The binder covers a mostly helical surface of a Fido domain-containing protein from Candidatus Paceibacterota, where valines and phenylalanines lie among basic side chains and a glycine-rich helix end exposes its backbone. The binder is an 81-residue minibinder that lays its first helix across this surface.

Target sequence: MSGLIFLSLEEIIVIHEKMVGVGGGSTGICDITLLHAAIERPKASFAKRALYPTIWLQAAALMQSLVKNHPFIDGNKRTAFFGSMRFLSRNGWLLTATNAAVVTFVLEVETKNLEVTEIAAWLKKNCKLTKNNHPSSPI

Starting binder sequence: MKFTFAQGMAVGVLYLNLIFGEFDFPSPEALERALRRAYRDVLEELGEEGFRAYLDQRAASDSEGARDAARAIREFLRRVN

Co-folded model of the target and the binder:
Amino acid sequence: MSGLIFLSLEEIIVIHEKMVGVGGGSTGICDITLLHAAIERPKASFAKRALYPTIWLQAAALMQSLVKNHPFIDGNKRTAFFGSMRFLSRNGWLLTATNAAVVTFVLEVETKNLEVTEIAAWLKKNCKLTKNNHPSSPI
Amino acid sequence: MKFTFAQGMAVGVLYLNLIFGEFDFPSPEALERALRRAYRDVLEELGEEGFRAYLDQRAASDSEGARDAARAIREFLRRVN
Repeated sequence: MSGLIFLSLEEIIVIHEKMVGVGGGSTGICDITLLHAAIERPKASFAKRALYPTIWLQAAALMQSLVKNHPFIDGNKRTAFFGSMRFLSRNGWLLTATNAAVVTFVLEVETKNLEVTEIAAWLKKNCKLTKNNHPSSPI
Repeated sequence: MKFTFAQGMAVGVLYLNLIFGEFDFPSPEALERALRRAYRDVLEELGEEGFRAYLDQRAASDSEGARDAARAIREFLRRVN
């Protein structure tokens, strides 16, 4: 948890606007409370213990919450996926899956009501660390 | 007008790599390979004619976000074609 970069509300809204720009639909927030809840979920704790202690569980919690909470008028699945990808990339992890695999997976998050652990497993399998490919001197 | 989910995802990967890729990839060459792969995926979803029609529609849209996407993607296409 220490040293991770989490996305702000503003960053998720920018991603939403860009995905609606690309794929069509209406921009706009149906429920700001549900949006804020989804963005904060990765940092959730109970009895001072993190509920999502790995980056994979954190990305999965964000993705599942944006899909389930439906906080935007349109583009909730697209925003959920690309928001989670943006979170992972800011922390050094890049997607390796094909577009076909991504499409299937993202639709299944909703249609099969995937659990956070199932989403996290898919993300871990389908991303690779990029910023540490070459161990280098600190500068 | 709305595009299919698969079309939106494919173009979304291309566009986000254009916006953020210089920060995310270990080299300009790695980014270029990722951009060309994303472009191939877009062509699989839309075809060349479909992609041109897509870009024309986005460029003519009332949405600033759509026009920005079309502009960025067209600039990429001029560079690689």

All structures and binding outcomes here are computed rather than measured. Each mutant is compared with its parent, the best design so far.

## Val13Thr + Gly65His

Does Val13Thr + Gly65His compromise binding relative to the starting design? No, it is a predicted improvement. In the binder's helix 4, Gly65 only grazes target Gly21, whereas histidine reaches target Glu17, and binder Ala69 now meets target Val22. In helix 1, threonine gives up most of Val13's contact with target Phe82. The added helix 4 packing is a plausible cause, but neither mutation is tested alone. Both are carried forward.

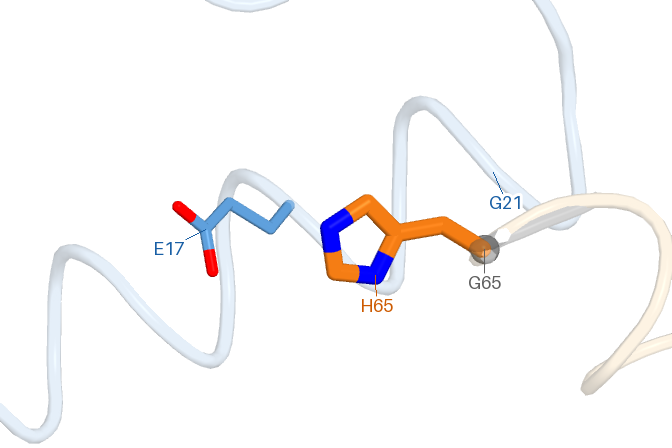
Gly65His beside target Glu17 and Gly21, with the old side chain gray, the new one orange and target residues blue. Dashes in these pictures mark polar contacts in a single prediction; the description keeps to bonds found in a majority of the models.

## Phe5Trp

Is Phe5Trp expected to enhance or reduce affinity? It is expected to reduce it. Phe5, in helix 1, nestles among target Lys77, Arg78, Val103, Val106 and Leu107. Tryptophan loses Val103, and binder Ala6, Met9 and Asp41 lose their packing against target Val103, Arg78 and Asn99, respectively. The larger ring probably fits poorly and displaces its neighbours, so phenylalanine stays.

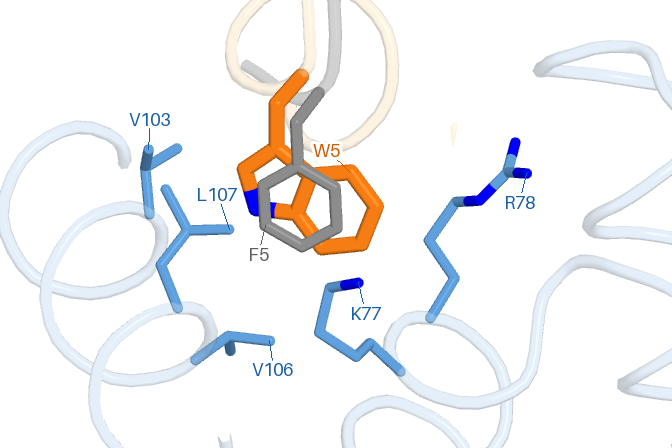
Phe5Trp among target Lys77, Arg78, Val103, Val106 and Leu107.

## Ala10Met

Which way does predicted binding move with Ala10Met? It stays flat. Ala10 in helix 1 scarcely reaches target Asn99, while methionine rests against it. Binder Asp41 gains a hydrogen bond to Asn99, but binder Asp24 loses one to target Ser89, perhaps cancelling the benefit. The parent is kept.

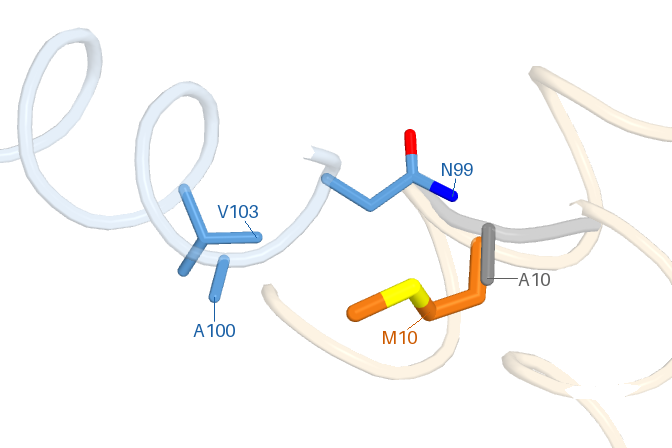
Ala10Met near target Asn99, Ala100 and Val103.

## Gly8Gln

How would you characterise the effect of Gly8Gln? It is favourable: modelled binding improves. Gly8 in helix 1 has no stable partner. Glutamine hydrogen-bonds to the backbone of target Gly23 and lies against both Gly23 and Arg78, although binder Phe5 loses its own contact with that arginine. A long side chain with an amide tip seems suited to bridging these two parts of the target. Gln8 joins the parent.

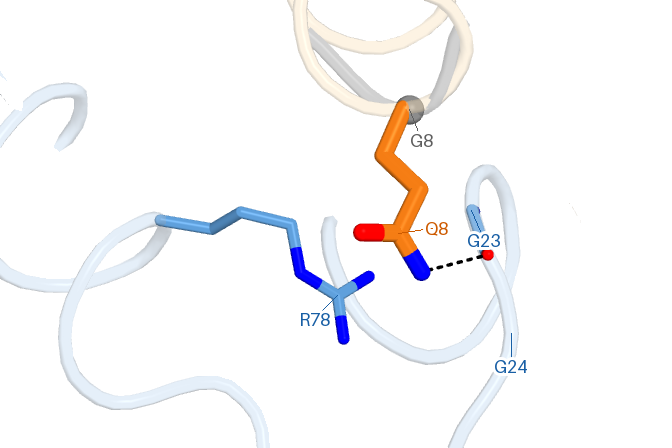
Gly8Gln with target Gly23, Gly24 and Arg78.

## Phe3Tyr + Gln8Asn

Should you expect Phe3Tyr + Gln8Asn to leave binding intact or change it? Expect a change for the worse. Tyrosine loses the faint contact that Phe3, in the binder's opening loop, has with target Gly23. Asparagine, a carbon shorter than glutamine, keeps the Gly23 hydrogen bond but misses target Arg78, which returns to binder Phe5. Some packing on target Gly21 and Val22 also disappears. Shorter reach may matter, though either mutation could be responsible. Neither is kept.

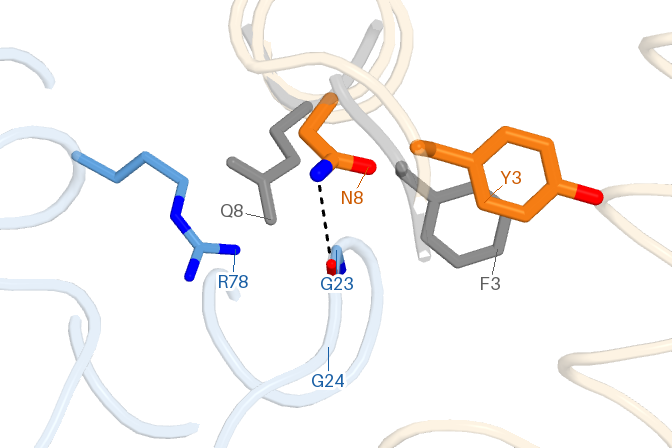
Gln8Asn and Phe3Tyr with target Gly23, Gly24 and Arg78.

## Tyr54Phe

Does Tyr54Phe compromise binding? No, it is predicted to match the parent. Removing this helix 3 hydroxyl removes a hydrogen bond to the backbone of target Val22, while the ring stays against that valine. Binder Ala66 also loses target Gly21. The hydrogen bond appears dispensable, but the parent stands.

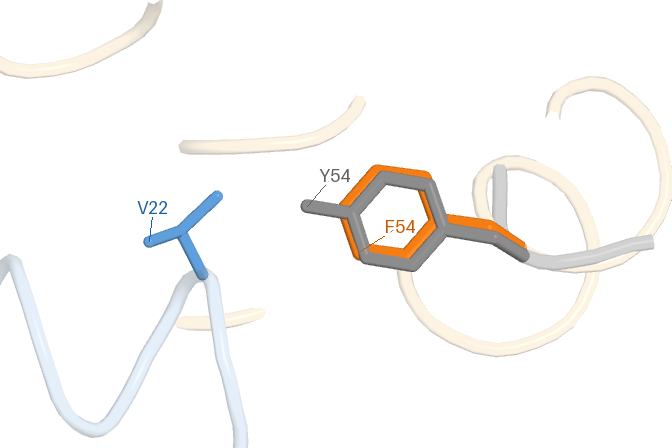
Tyr54Phe beside target Val22.

## Tyr54Ala + His65Asn

Is Tyr54Ala + His65Asn expected to raise or lower affinity? It is expected to do neither. Alanine gives up both the packing and the hydrogen bond at target Val22, while asparagine preserves histidine's contact with target Glu17. Binder Arg58 shifts its hydrogen bond from the backbone of target Gly21 to that of Val22, which may compensate. The pair is set aside.

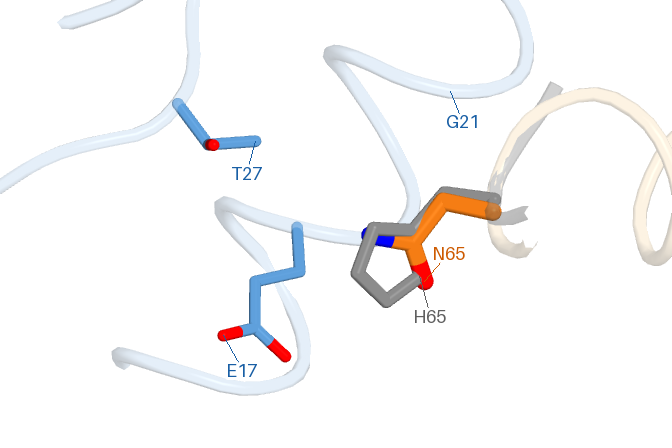
His65Asn with target Glu17, Gly21 and Thr27.

## Gln8His + Ile73Val

In which direction does predicted binding move with Gln8His + Ile73Val? Sharply downward. Histidine keeps the hydrogen bond to target Gly23 but, like asparagine, cedes target Arg78 to binder Phe5. In helix 4, valine loses Ile73's light touch on target Val22, and binder Arg58 no longer bonds to target Gly21. A rigid ring may bridge poorly, or the smaller valine may loosen the binder's own packing; this mutant cannot separate the two. Both mutations are dropped.

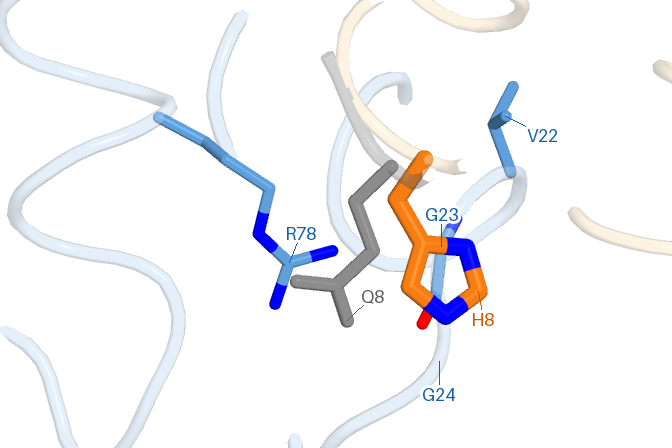
Gln8His with target Val22, Gly23, Gly24 and Arg78.

## Phe3Met + Tyr54Phe

What is the effect of Phe3Met + Tyr54Phe? It is neutral: computed binding is unaltered. Flexible methionine settles against target Gly23, which Phe3 only brushes. Position 54 again loses its hydrogen bond to target Val22, while binder Arg58 gains packing there. The exchange is not carried forward.

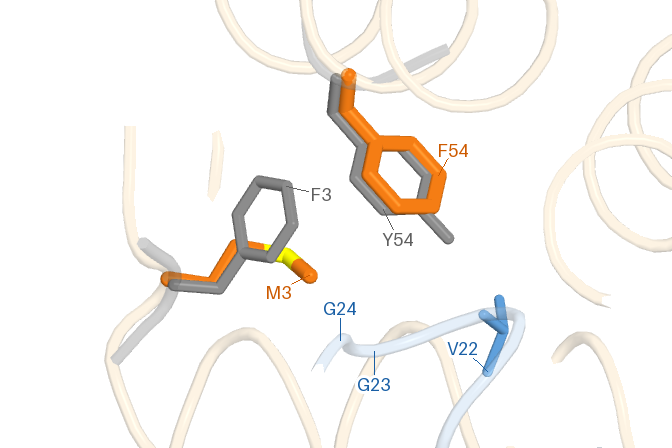
Phe3Met and Tyr54Phe with target Val22, Gly23 and Gly24.

## His65Asn

Should you expect His65Asn alone to change binding? No, it is predicted to leave it intact. Both polar side chains lie against target Glu17, suggesting that this contact needs no ring. Elsewhere, binder Phe23 picks up target Pro138. Histidine remains.

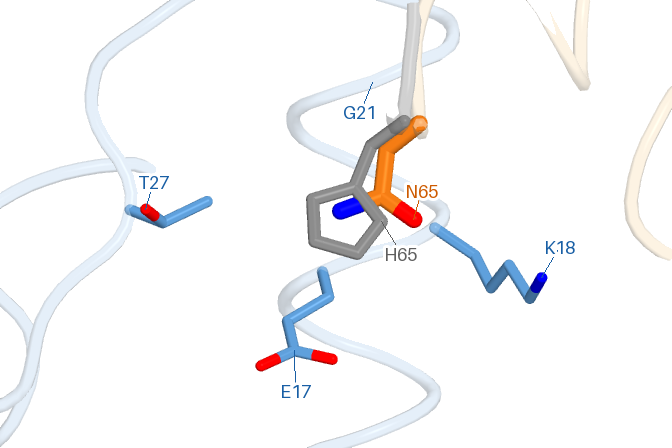
His65Asn near target Glu17, Lys18, Gly21 and Thr27.

## Phe20Leu

Does Phe20Leu weaken predicted binding? No, it equals the parent. Leucine keeps this helix 1 position against target Arg86 and adds target Pro138. An aliphatic side chain apparently covers the arginine about as well as an aromatic one. Phe20 is retained.

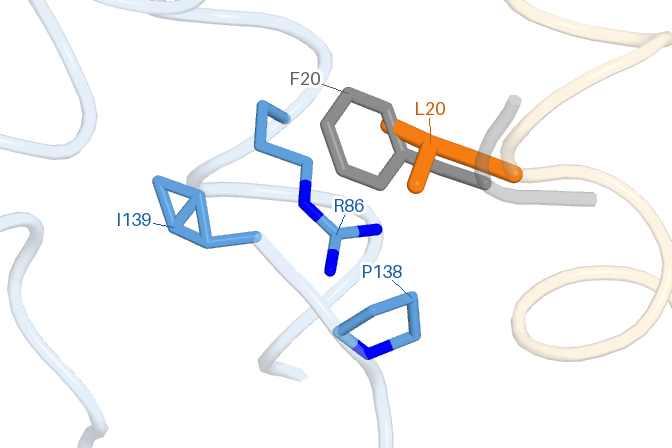
Phe20Leu with target Arg86, Pro138 and Ile139.

## Glu45Gln

Is Glu45Gln expected to strengthen or weaken binding? Neither. Charged or neutral, this helix 2 residue only skims target Asn99, so its charge seems unimportant. Binder Phe23 gains contact with target Ser137 and Pro138, while the backbone of binder Ala6 loses a hydrogen bond to Asn99. The parent continues.

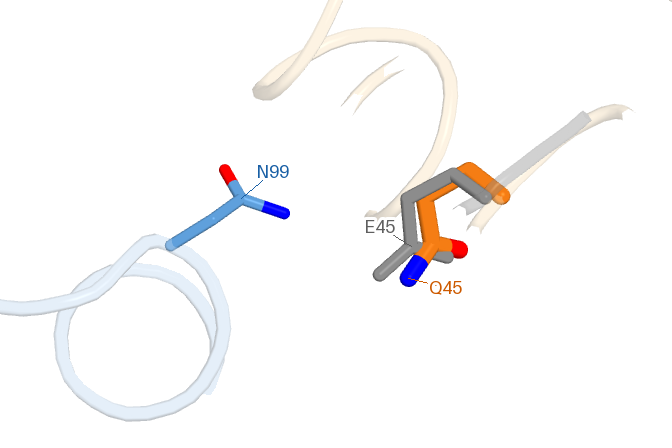
Glu45Gln beside target Asn99.

## Pro26Ala

Where does modelled binding go with Pro26Ala? Nowhere; it holds level. Proline, in the loop after helix 1, rests on target Thr130, which alanine hardly reaches. Neither that contact nor proline's rigidity seems essential, and the mutation is not adopted.

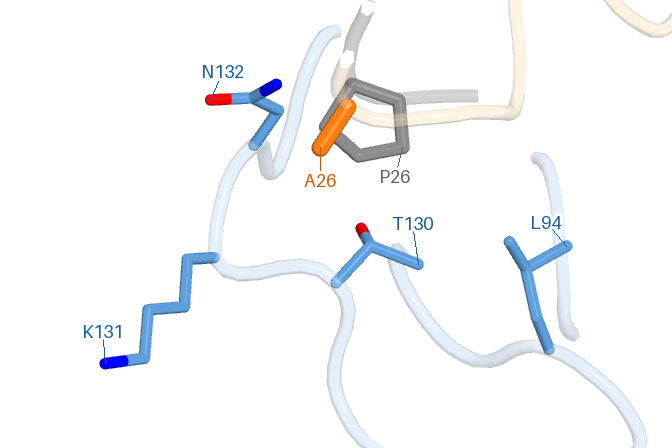
Pro26Ala with target Leu94, Thr130, Lys131 and Asn132.

## Phe20Trp + Arg37Lys

How would you describe the effect of Phe20Trp + Arg37Lys? It is predicted to be neutral. Tryptophan keeps target Arg86 and spreads onto Val14, Ile15 and Lys18, while binder Phe5 regains target Arg78. In helix 2, lysine loses Arg37's hydrogen bonds to the backbone of target Thr96 and Ala97. Gains and losses could cancel, or both could be small. Neither mutation is kept.

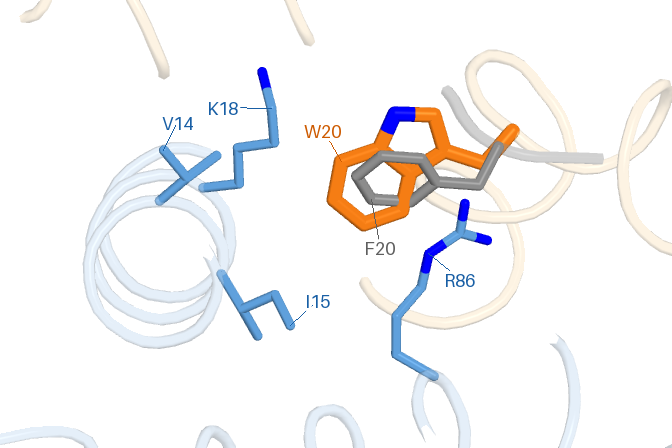
Phe20Trp among target Val14, Ile15, Lys18 and Arg86.

## Arg37Ala

Should you expect Arg37Ala to preserve binding or alter it? Expect it to be preserved. Alanine loses the hydrogen bonds to target Thr96 and Ala97 and makes no lasting contact in their place. Those bonds may earn little because water can satisfy the same backbone groups. The parent is unchanged.

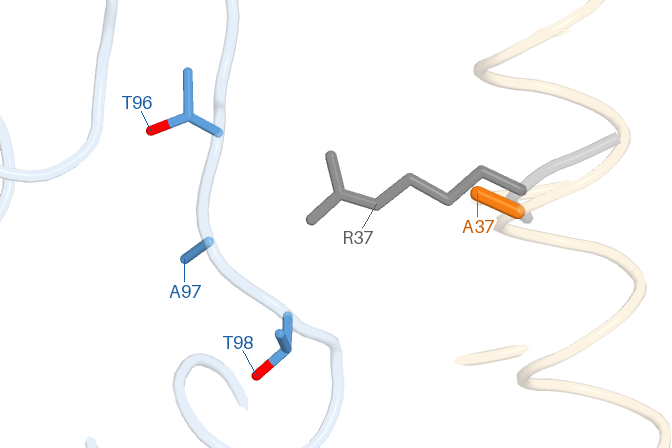
Arg37Ala with target Thr96, Ala97 and Thr98.

## Arg37Gln + Tyr54Ser

Does Arg37Gln + Tyr54Ser compromise binding? No, the prediction matches the parent's. Both shorter side chains leave the target, giving up hydrogen bonds to its Thr96, Ala97 and Val22, and binder Ala66 loses target Gly21. As with alanine at position 54, binder Arg58 bonds to the Val22 backbone, possibly filling in. The parent stays.

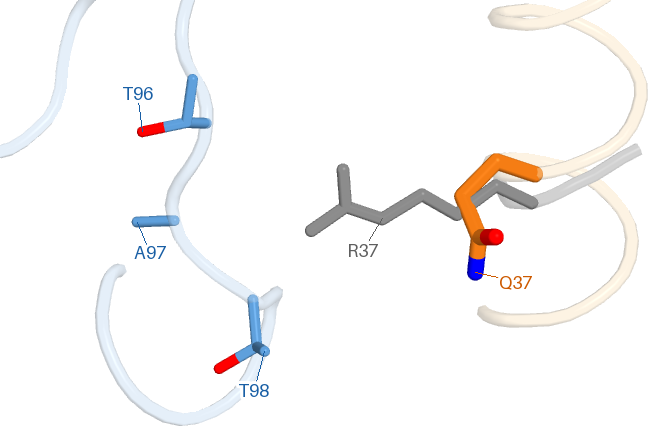
Arg37Gln with target Thr96, Ala97 and Thr98.

## Phe23Trp

Is Phe23Trp expected to increase or decrease affinity? It is expected to do neither. Near the end of helix 1, phenylalanine grazes target His134, whereas tryptophan lies along target Ser136, Ser137 and Pro138. This tail may be too mobile to reward extra packing. The mutation is left out.

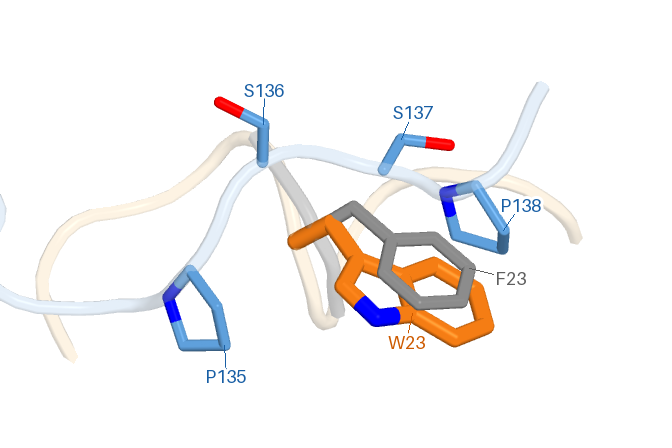
Phe23Trp with target Pro135, Ser136, Ser137 and Pro138.

## The resulting design

The best design carries Gly8Gln + Val13Thr + Gly65His. It is predicted to bind far better than the start, with a confidently modelled interface.

Final binder sequence: MKFTFAQQMAVGTLYLNLIFGEFDFPSPEALERALRRAYRDVLEELGEEGFRAYLDQRAASDSEHARDAARAIREFLRRVN

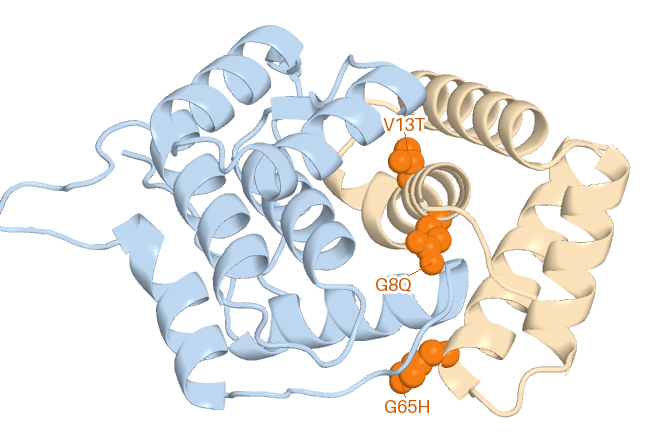
The final complex, with the target pale blue, the binder pale orange and side chains that differ from the start as orange spheres.

The predictions favour a largely hydrophobic face on binder helix 1: Phe5 against target Val103, Val106 and Leu107, Met9 against Phe81 and Phe82, and Leu16 against Met19 and Phe82, flanked by a salt bridge from binder Asp24 to target Arg86. Of these binder positions only 5 is varied, and it prefers phenylalanine to tryptophan. The one gain traced to a single mutation is glutamine at position 8, which reaches both the target's Gly23 backbone and its Arg78. At binder position 65, histidine and asparagine serve about equally against target Glu17.

Binder positions 20, 37 and 54 tolerate varied side chains, and added contact with the target's Asn99 or tail brings no net predicted gain. The predictions argue against extra bulk at position 5 and, less certainly because each was tested with a second mutation, against asparagine or histidine in place of the long, flexible amide at position 8.